Q: The target is a cupin domain-containing protein from Alphaproteobacteria: MRLPRFIVGWLCDALIGSVAARRRPDVTIGVRTATDYARPGSRLPAGEEPYLERWWVIPRNRWFNVYLHTIHRSDDDRALHDHPWANMSIVLAGGYLEHRHGQPPAERRPGDVVLRGATAAHRLEILDPRPCWTLFVTGRITRLWGFHCPRGWIPHTNFNARDELGLTQGCGEDQEVRP

The starting nanobody is: DVQLVESGGGLVQAGGSLRLSCAASGFTISESLMYWGRQAPGKGREWVSGILHDSDQKAYASSVKGRFTISRDNAKNTLYLQMNNLKPEDTALYYCVKTDYYDSPYYQLNDEFDYWGQGTQVTVSS

The two are predicted to dock like this:
Amino acid sequence: MRLPRFIVGWLCDALIGSVAARRRPDVTIGVRTATDYARPGSRLPAGEEPYLERWWVIPRNRWFNVYLHTIHRSDDDRALHDHPWANMSIVLAGGYLEHRHGQPPAERRPGDVVLRGATAAHRLEILDPRPCWTLFVTGRITRLWGFHCPRGWIPHTNFNARDELGLTQGCGEDQEVRP
Amino acid sequence: DVQLVESGGGLVQAGGSLRLSCAASGFTISESLMYWGRQAPGKGREWVSGILHDSDQKAYASSVKGRFTISRDNAKNTLYLQMNNLKPEDTALYYCVKTDYYDSPYYQLNDEFDYWGQGTQVTVSS
Repeated sequence: MRLPRFIVGWLCDALIGSVAARRRPDVTIGVRTATDYARPGSRLPAGEEPYLERWWVIPRNRWFNVYLHTIHRSDDDRALHDHPWANMSIVLAGGYLEHRHGQPPAERRPGDVVLRGATAAHRLEILDPRPCWTLFVTGRITRLWGFHCPRGWIPHTNFNARDELGLTQGCGEDQEVRP
Repeated sequence: DVQLVESGGGLVQAGGSLRLSCAASGFTISESLMYWGRQAPGKGREWVSGILHDSDQKAYASSVKGRFTISRDNAKNTLYLQMNNLKPEDTALYYCVKTDYYDSPYYQLNDEFDYWGQGTQVTVSS
């Protein structure tokens, strides 16, 4: 599904021009990639810019949330991840390739509306020009989320756990996952 | 007001067992994402285990896999951590956590959105 250009323009003005232009993000997130496993102090693209910035468009609550995002770099390419809630994203500016199990990457461009169940696994590869801006709507939490590794699903806390060198495990030794 | 009160810690020999409890008030644990964290002396906080509010889905840190079991009793509004085959490296202050932050693929512990108990000390002698 793709929204008409004038609707996208109106959304950009209302969200980017009003929300993002007037205040700092409520959340800024960085991440190490697999290429930084070996050495503390390796140069990281994320070290110079955020991975993701988030504005709370409405007050946060337990039933649903509405976020404005910038996505400055691609998701960790070591595994696809899922989410704790069903979600919808609208691409406002920029774009990305959405990688999914057993499918060719899907190109997402301004106006594209993407609905995902909580268990839908993906990763985003950000296209130039950066950042990609999205409106992101979530439902309520229905599950723990994590990464789809070759040995099976692991919770995000295991994937993101850091070793003594400050490097994230990624899919390393798979941890027991219990429903 | 959210309150979390941990109990059940103590001194135990390596190989022993303890069961931690976290009595929650000011909210219903069946409506929140709950987890156990720990902090060893001189170290940062570490996530240990989590449980989803509406299902049997549970997750564990690699260091405790197969030894620890998270559970809850919704009628008592209480979270539990059964710790078996304890090791000296499990020595830490253990605390339960309620979080209102629900989304990043790269979740990190975040004081701004987490509510913490005061903790219960677990000391494992060799």

Every structure and binding effect discussed here is computed, not measured.

With each chain numbered sequentially, would L33Y+Y102W+D103N be a step backward for this binder?

A: Yes, predicted binding worsens. In the starting design, our template, CDR1's L33 rests against target L144. In CDR3, Y102 contacts target I141 and makes a backbone hydrogen bond to W85, while D103 forms a salt bridge with target R54. The mutant has no reliable pose. Lost charge or added bulk could be responsible.

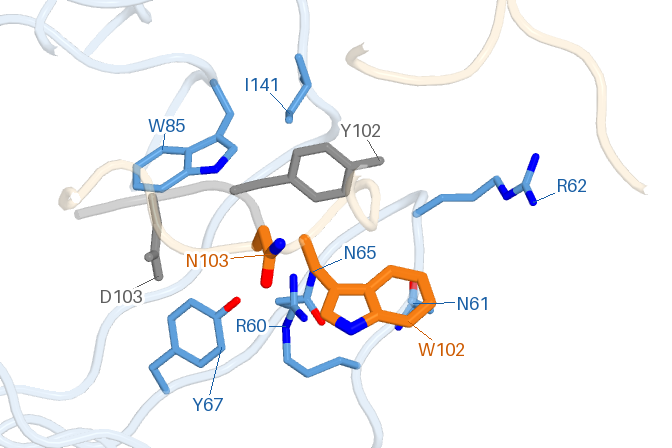
Y102W+D103N laid onto the template's pose near target Y67, W85 and I141, with old side chains gray, new ones orange and target residues blue. Dashes in these pictures mark polar contacts in a single prediction; a bond that most other predictions lack is treated as absent in the text.

Q: Claim: L52F+P105L is a better binder than the template. Agree or disagree?

A: Disagree; it is predicted to bind worse. The binder's L52, in CDR2, lies against target T142 and R143, and CDR3's P105 against target H81 and W145. The mutant cannot be placed with confidence. Phenylalanine may crowd its site, or the loop may need proline's rigidity.

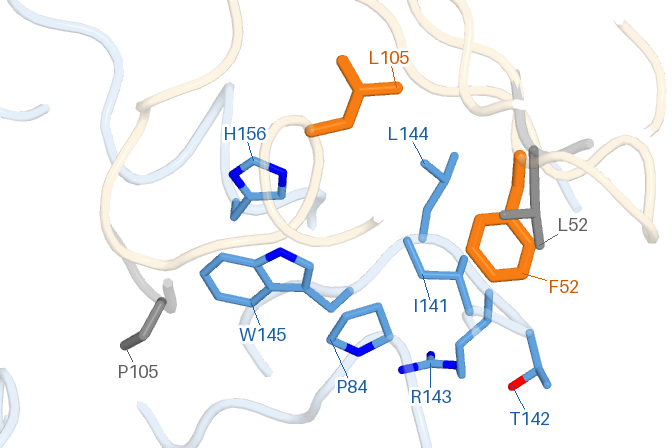
L52F+P105L laid onto the template's pose, with target T142, R143 and W145.

Q: Would L52E alone improve our hit?

A: No, a predicted setback. Leucine's packing against target T142 and R143 gives way to an uncertain pose. Glutamate might seem a natural partner for arginine, but this spot appears to prefer a medium-sized nonpolar side chain.

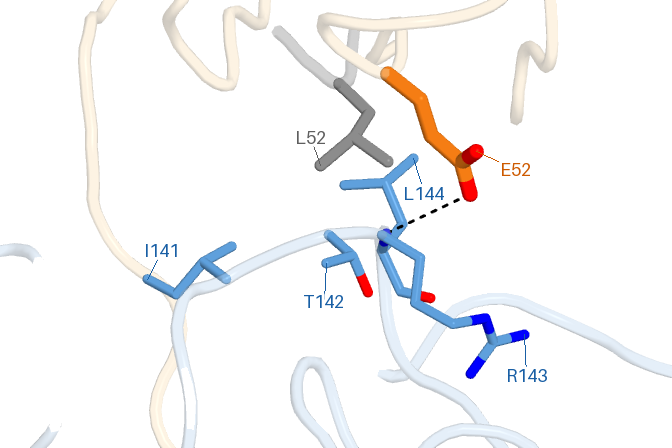
L52E beside target I141, T142, R143 and L144.

Q: Is the N110D mutant a poorer binder than the template?

A: No, it is modelled as an equivalent binder. This CDR3 asparagine has no lasting target contact, and aspartate only grazes target R39, probably too little for its charge to matter. The starting design remains the template.

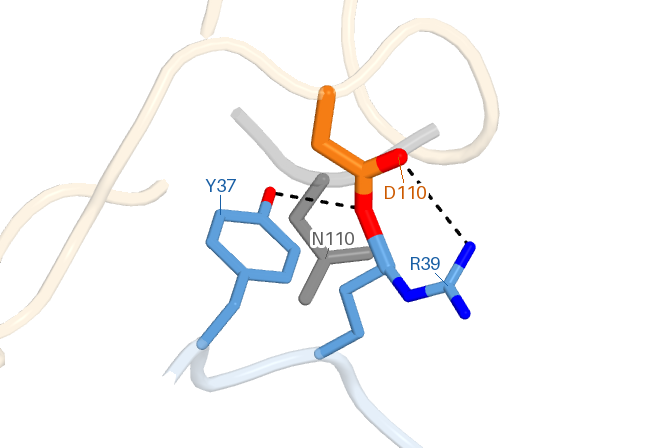
N110D with target Y37 and R39.

Q: Would Y101F+Y107F+N110D be a step backward?

A: No, a predicted step forward, and it becomes the template. Both CDR3 tyrosines lose their hydroxyls. Position 101 still only brushes target R60, while 107 keeps target H156 but leaves T157. Position 110 still has no steady partner. The pose shifts, and binder L52 gains contact with target L144. Since N110D alone changes little, the less polar rings may be helping, but neither is tried separately.

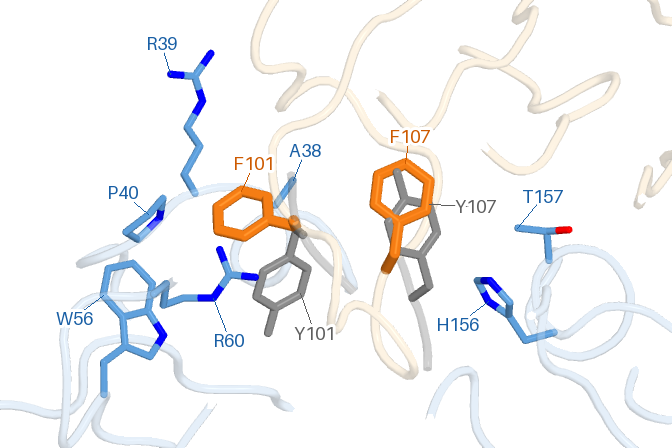
Y101F+Y107F with target W56, R60, H156 and T157.

Q: Claim: D54N+Q57N binds better than this new template. Agree or disagree?

A: Disagree; it is predicted to bind far worse, with no dependable pose. In CDR2, Q57 lies along target R143 and L144 and hydrogen-bonds to the L144 backbone. Asparagine offers the same amide on a shorter arm, which may not reach. Binder D54 has no steady contact in this template, though losing its charge could also contribute.

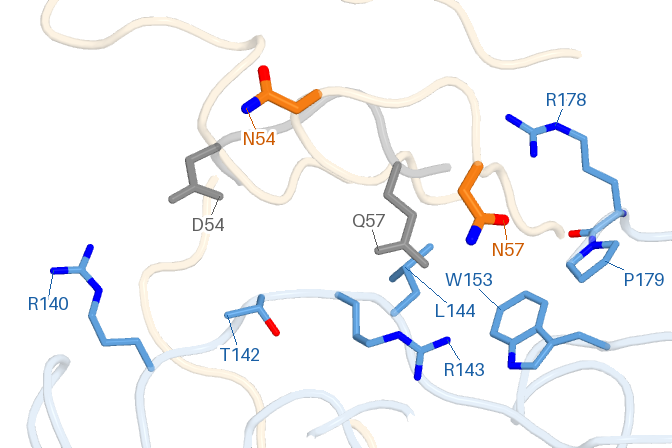
D54N+Q57N with target R140, R143 and L144.

Q: Would trading the template for the Q108Y mutant improve our hit?

A: No, the prediction is a setback. CDR3's Q108 contacts target N160, whereas tyrosine settles against target A38 and P40. The pose moves: binder A59 leaves target P155, and framework residues Y60 and S62 lose their backbone hydrogen bonds to target N158. The ring's new contacts seem not to repay those losses.

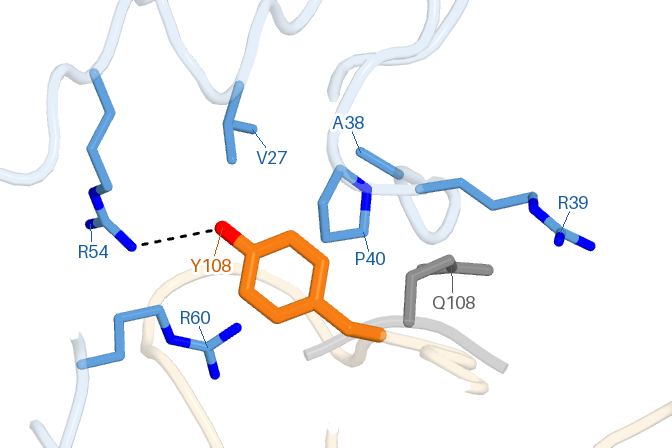
Q108Y near target A38, R39 and P40, with the old binder laid onto the new pose.

Q: Is D103R a poorer binder than the template?

A: Yes, a far poorer one in the predictions. D103 in CDR3 pairs with target R54, and both touches and hydrogen-bonds to target Y67. With arginine, no trustworthy pose emerges. The likely cause is a long, positive side chain facing another arginine where a short, negative one fits.

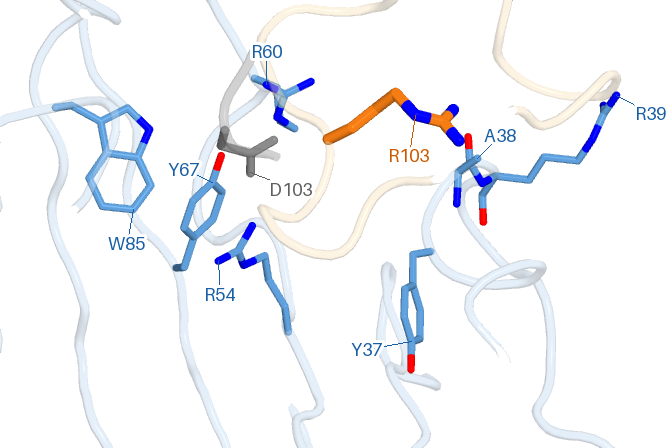
D103R laid onto the template's pose, with target R54, Y67 and W85.

Q: Would F107L be a step backward?

A: No, computed binding more or less stands still. The CDR3 phenylalanine leans on target H156, which leucine scarcely reaches. That suggests close ring contact here is dispensable. The template keeps F107.

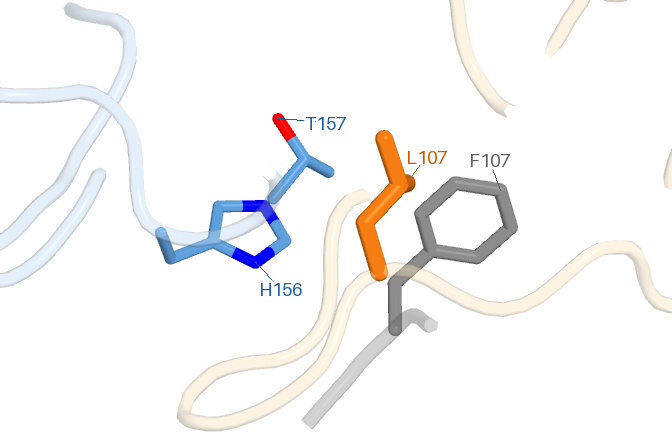
F107L beside target H156 and T157.

Q: Claim: Y106L is a better binder than the template. Agree or disagree?

A: Disagree; it is expected to bind worse. Y106 in CDR3 spans the target's I29, Y51 and L52, and leucine retains only I29. Binder Y60 and S62 also lose their backbone hydrogen bonds to target N158. A broad ring seems to cover this hydrophobic patch better than a smaller, branched side chain.

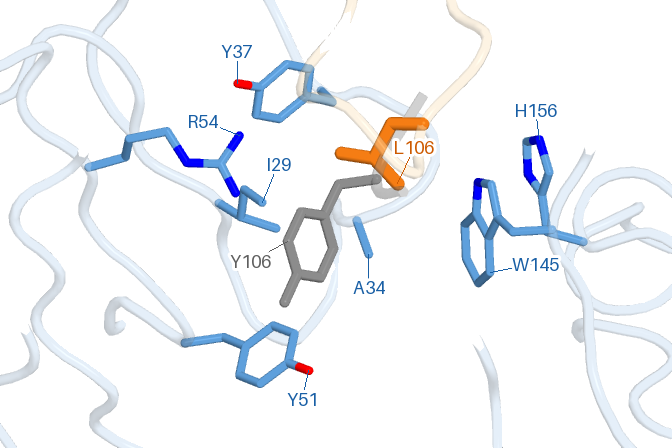
Y106L with target I29, Y37 and Y51.

Q: Would moving to Q57R+D103W+E112W improve our hit?

A: No, it is a large predicted setback, and the pose is unresolved. The swaps remove side chains with specific polar partners: Q57 bonds to the backbone of target L144, D103 engages target R54 and Y67, and CDR3's E112 forms a salt bridge with target R39. Bulky, neutral tryptophans cannot replace those charge pairs, though the blame cannot be assigned to one swap.

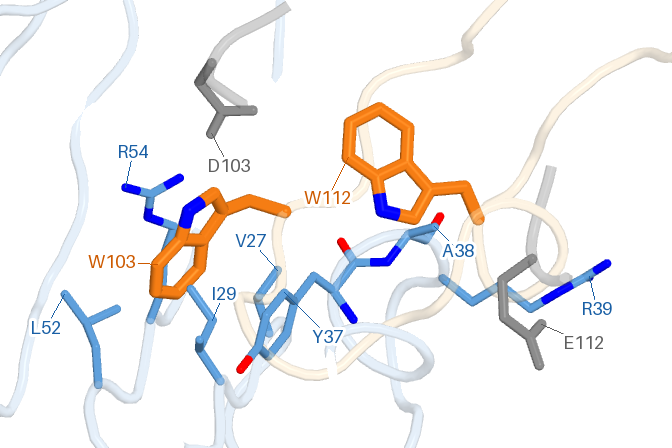
D103W+E112W laid onto the template's pose, with target Y37, R39 and R54.

Q: Is Q57L+P105Y a poorer binder than the template?

A: Yes, it is modelled as much poorer, with no convincing placement. Leucine cannot make glutamine's side-chain hydrogen bond to the backbone of target L144. Tyrosine puts a large ring where the compact P105 meets target W145, and frees the loop's backbone. Either swap could do the damage.

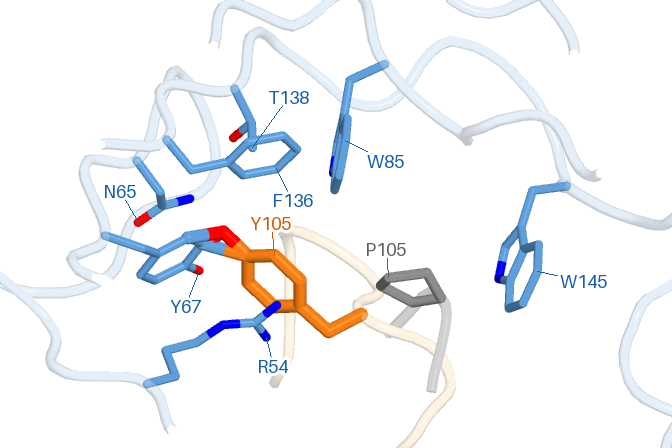
P105Y with target Y67, W85 and W145.

Q: Would G50D+D54R+F101E be a step backward?

A: Yes, predicted binding worsens sharply, and no pose is credible. The old contacts explain little: CDR2's G50 just skims target L144, D54 has no stable partner, and F101 only brushes target R60. Perhaps aspartate is unwelcome beside the nonpolar L144, or arginine is repelled by target R140, D54's salt-bridge partner in the starting design.

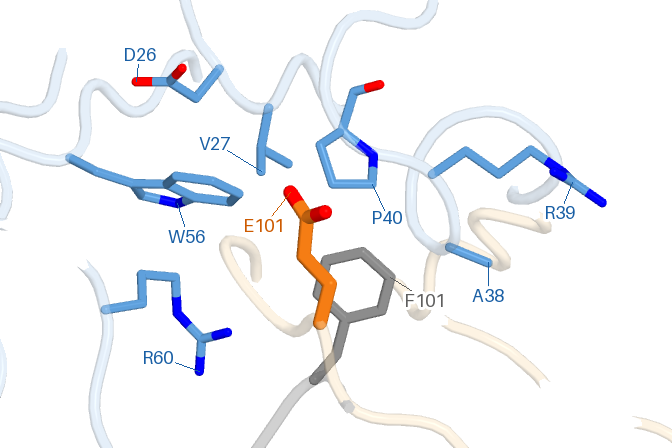
F101E laid onto the template's pose, with target R39, W56 and R60.

Q: Claim: D54Y alone binds better than the template. Agree or disagree?

A: Disagree; computed binding is worse. Neither aspartate nor tyrosine holds a steady target contact at this CDR2 position, so the contacts do not explain the result.

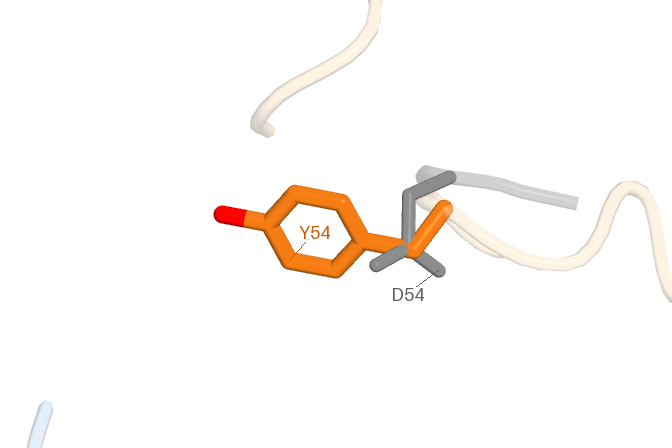
D54Y with the old binder laid onto the new pose and no target residue close enough to draw.

Q: Would adopting S104W+Y106F improve our hit?

A: Yes, a predicted improvement, and it becomes the template. CDR3's S104 hardly reaches target W145, but tryptophan nestles among the target's L52, H81, H83, P84, W85 and W145. It also hydrogen-bonds to H81 and, through its own backbone, to target R54. F106 keeps target I29 and exchanges the target's Y51 and L52 for V27.

The pose shifts, bringing binder P105 against target I29, Q108 against target P40, and D110 into a salt bridge with target R39. Filling the ring-lined pocket with an indole plausibly drives the gain, but the two swaps are not separated.

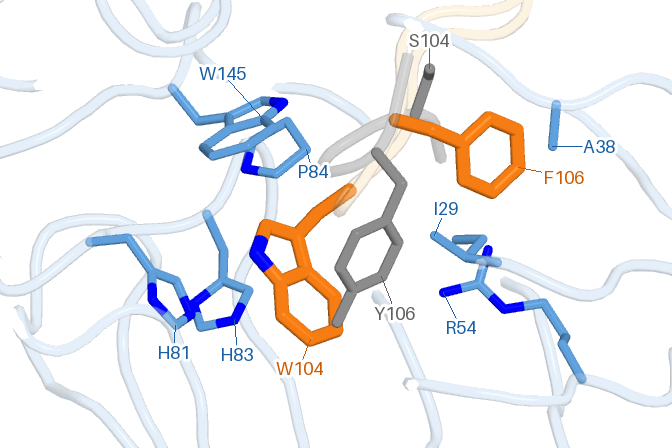
S104W+Y106F with target I29, R54, H81, H83, P84 and W145.

Q: Is G50S a poorer binder than this template?

A: No, it is predicted to be a better one, and the swap is kept. Where glycine in CDR2 only skims target L144, serine sits against it. Binder Q108 loses target P40 and D110 loses its salt bridge to target R39, so those contacts appear dispensable. A small, uncharged side chain may simply fill a gap.

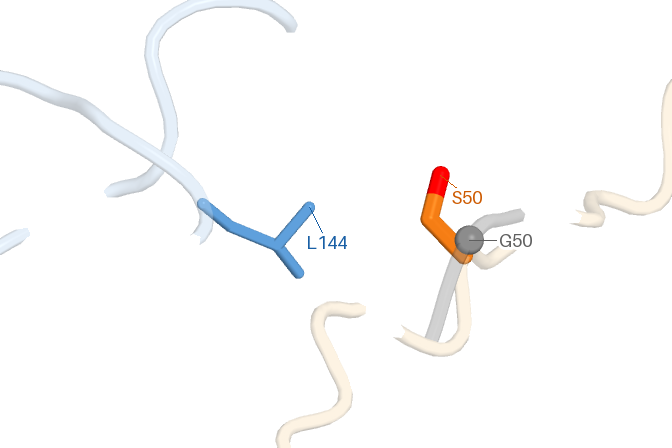
G50S beside target L144.

Q: Which design is best overall?

A: The one carrying G50S+Y101F+S104W+Y106F+Y107F+N110D. It has a confidently modelled interface and is predicted to bind far better than the starting nanobody: DVQLVESGGGLVQAGGSLRLSCAASGFTISESLMYWGRQAPGKGREWVSSILHDSDQKAYASSVKGRFTISRDNAKNTLYLQMNNLKPEDTALYYCVKTDFYDWPFFQLDDEFDYWGQGTQVTVSS

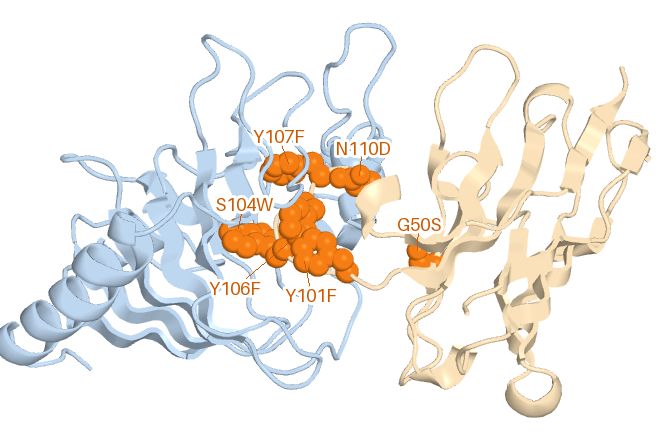
The whole final complex, with the target pale blue, the binder pale orange and side chains that differ from the start as orange spheres.

Q: What does this target want from a binder?

A: In CDR3, the predictions favor aspartate at 103 for target R54 and Y67. They also favor, as a pair, tryptophan at 104 in the pocket around target H81, W85 and W145, and phenylalanine at 106 against target V27 and I29. Binder Y102 adds broad packing and a hydrogen bond to the backbone of target W145, while 107 tolerates leucine.

In CDR2, facing the target's R140 to L144 stretch, they favor a small serine at 50, nonpolar leucine at 52 and aspartate at 54, which pairs with R140 again in the final design. Glutamine at 57 looks worth keeping for its hydrogen bond, as does proline at 105, although neither is changed alone.

The predictions argue against positive charge at 103, glutamate at 52, tyrosine at 54 or 108, and leucine at 106. They also suggest preserving the backbone hydrogen bonds from framework Y60 and S62 to target N158, whose loss accompanies weaker predicted binding.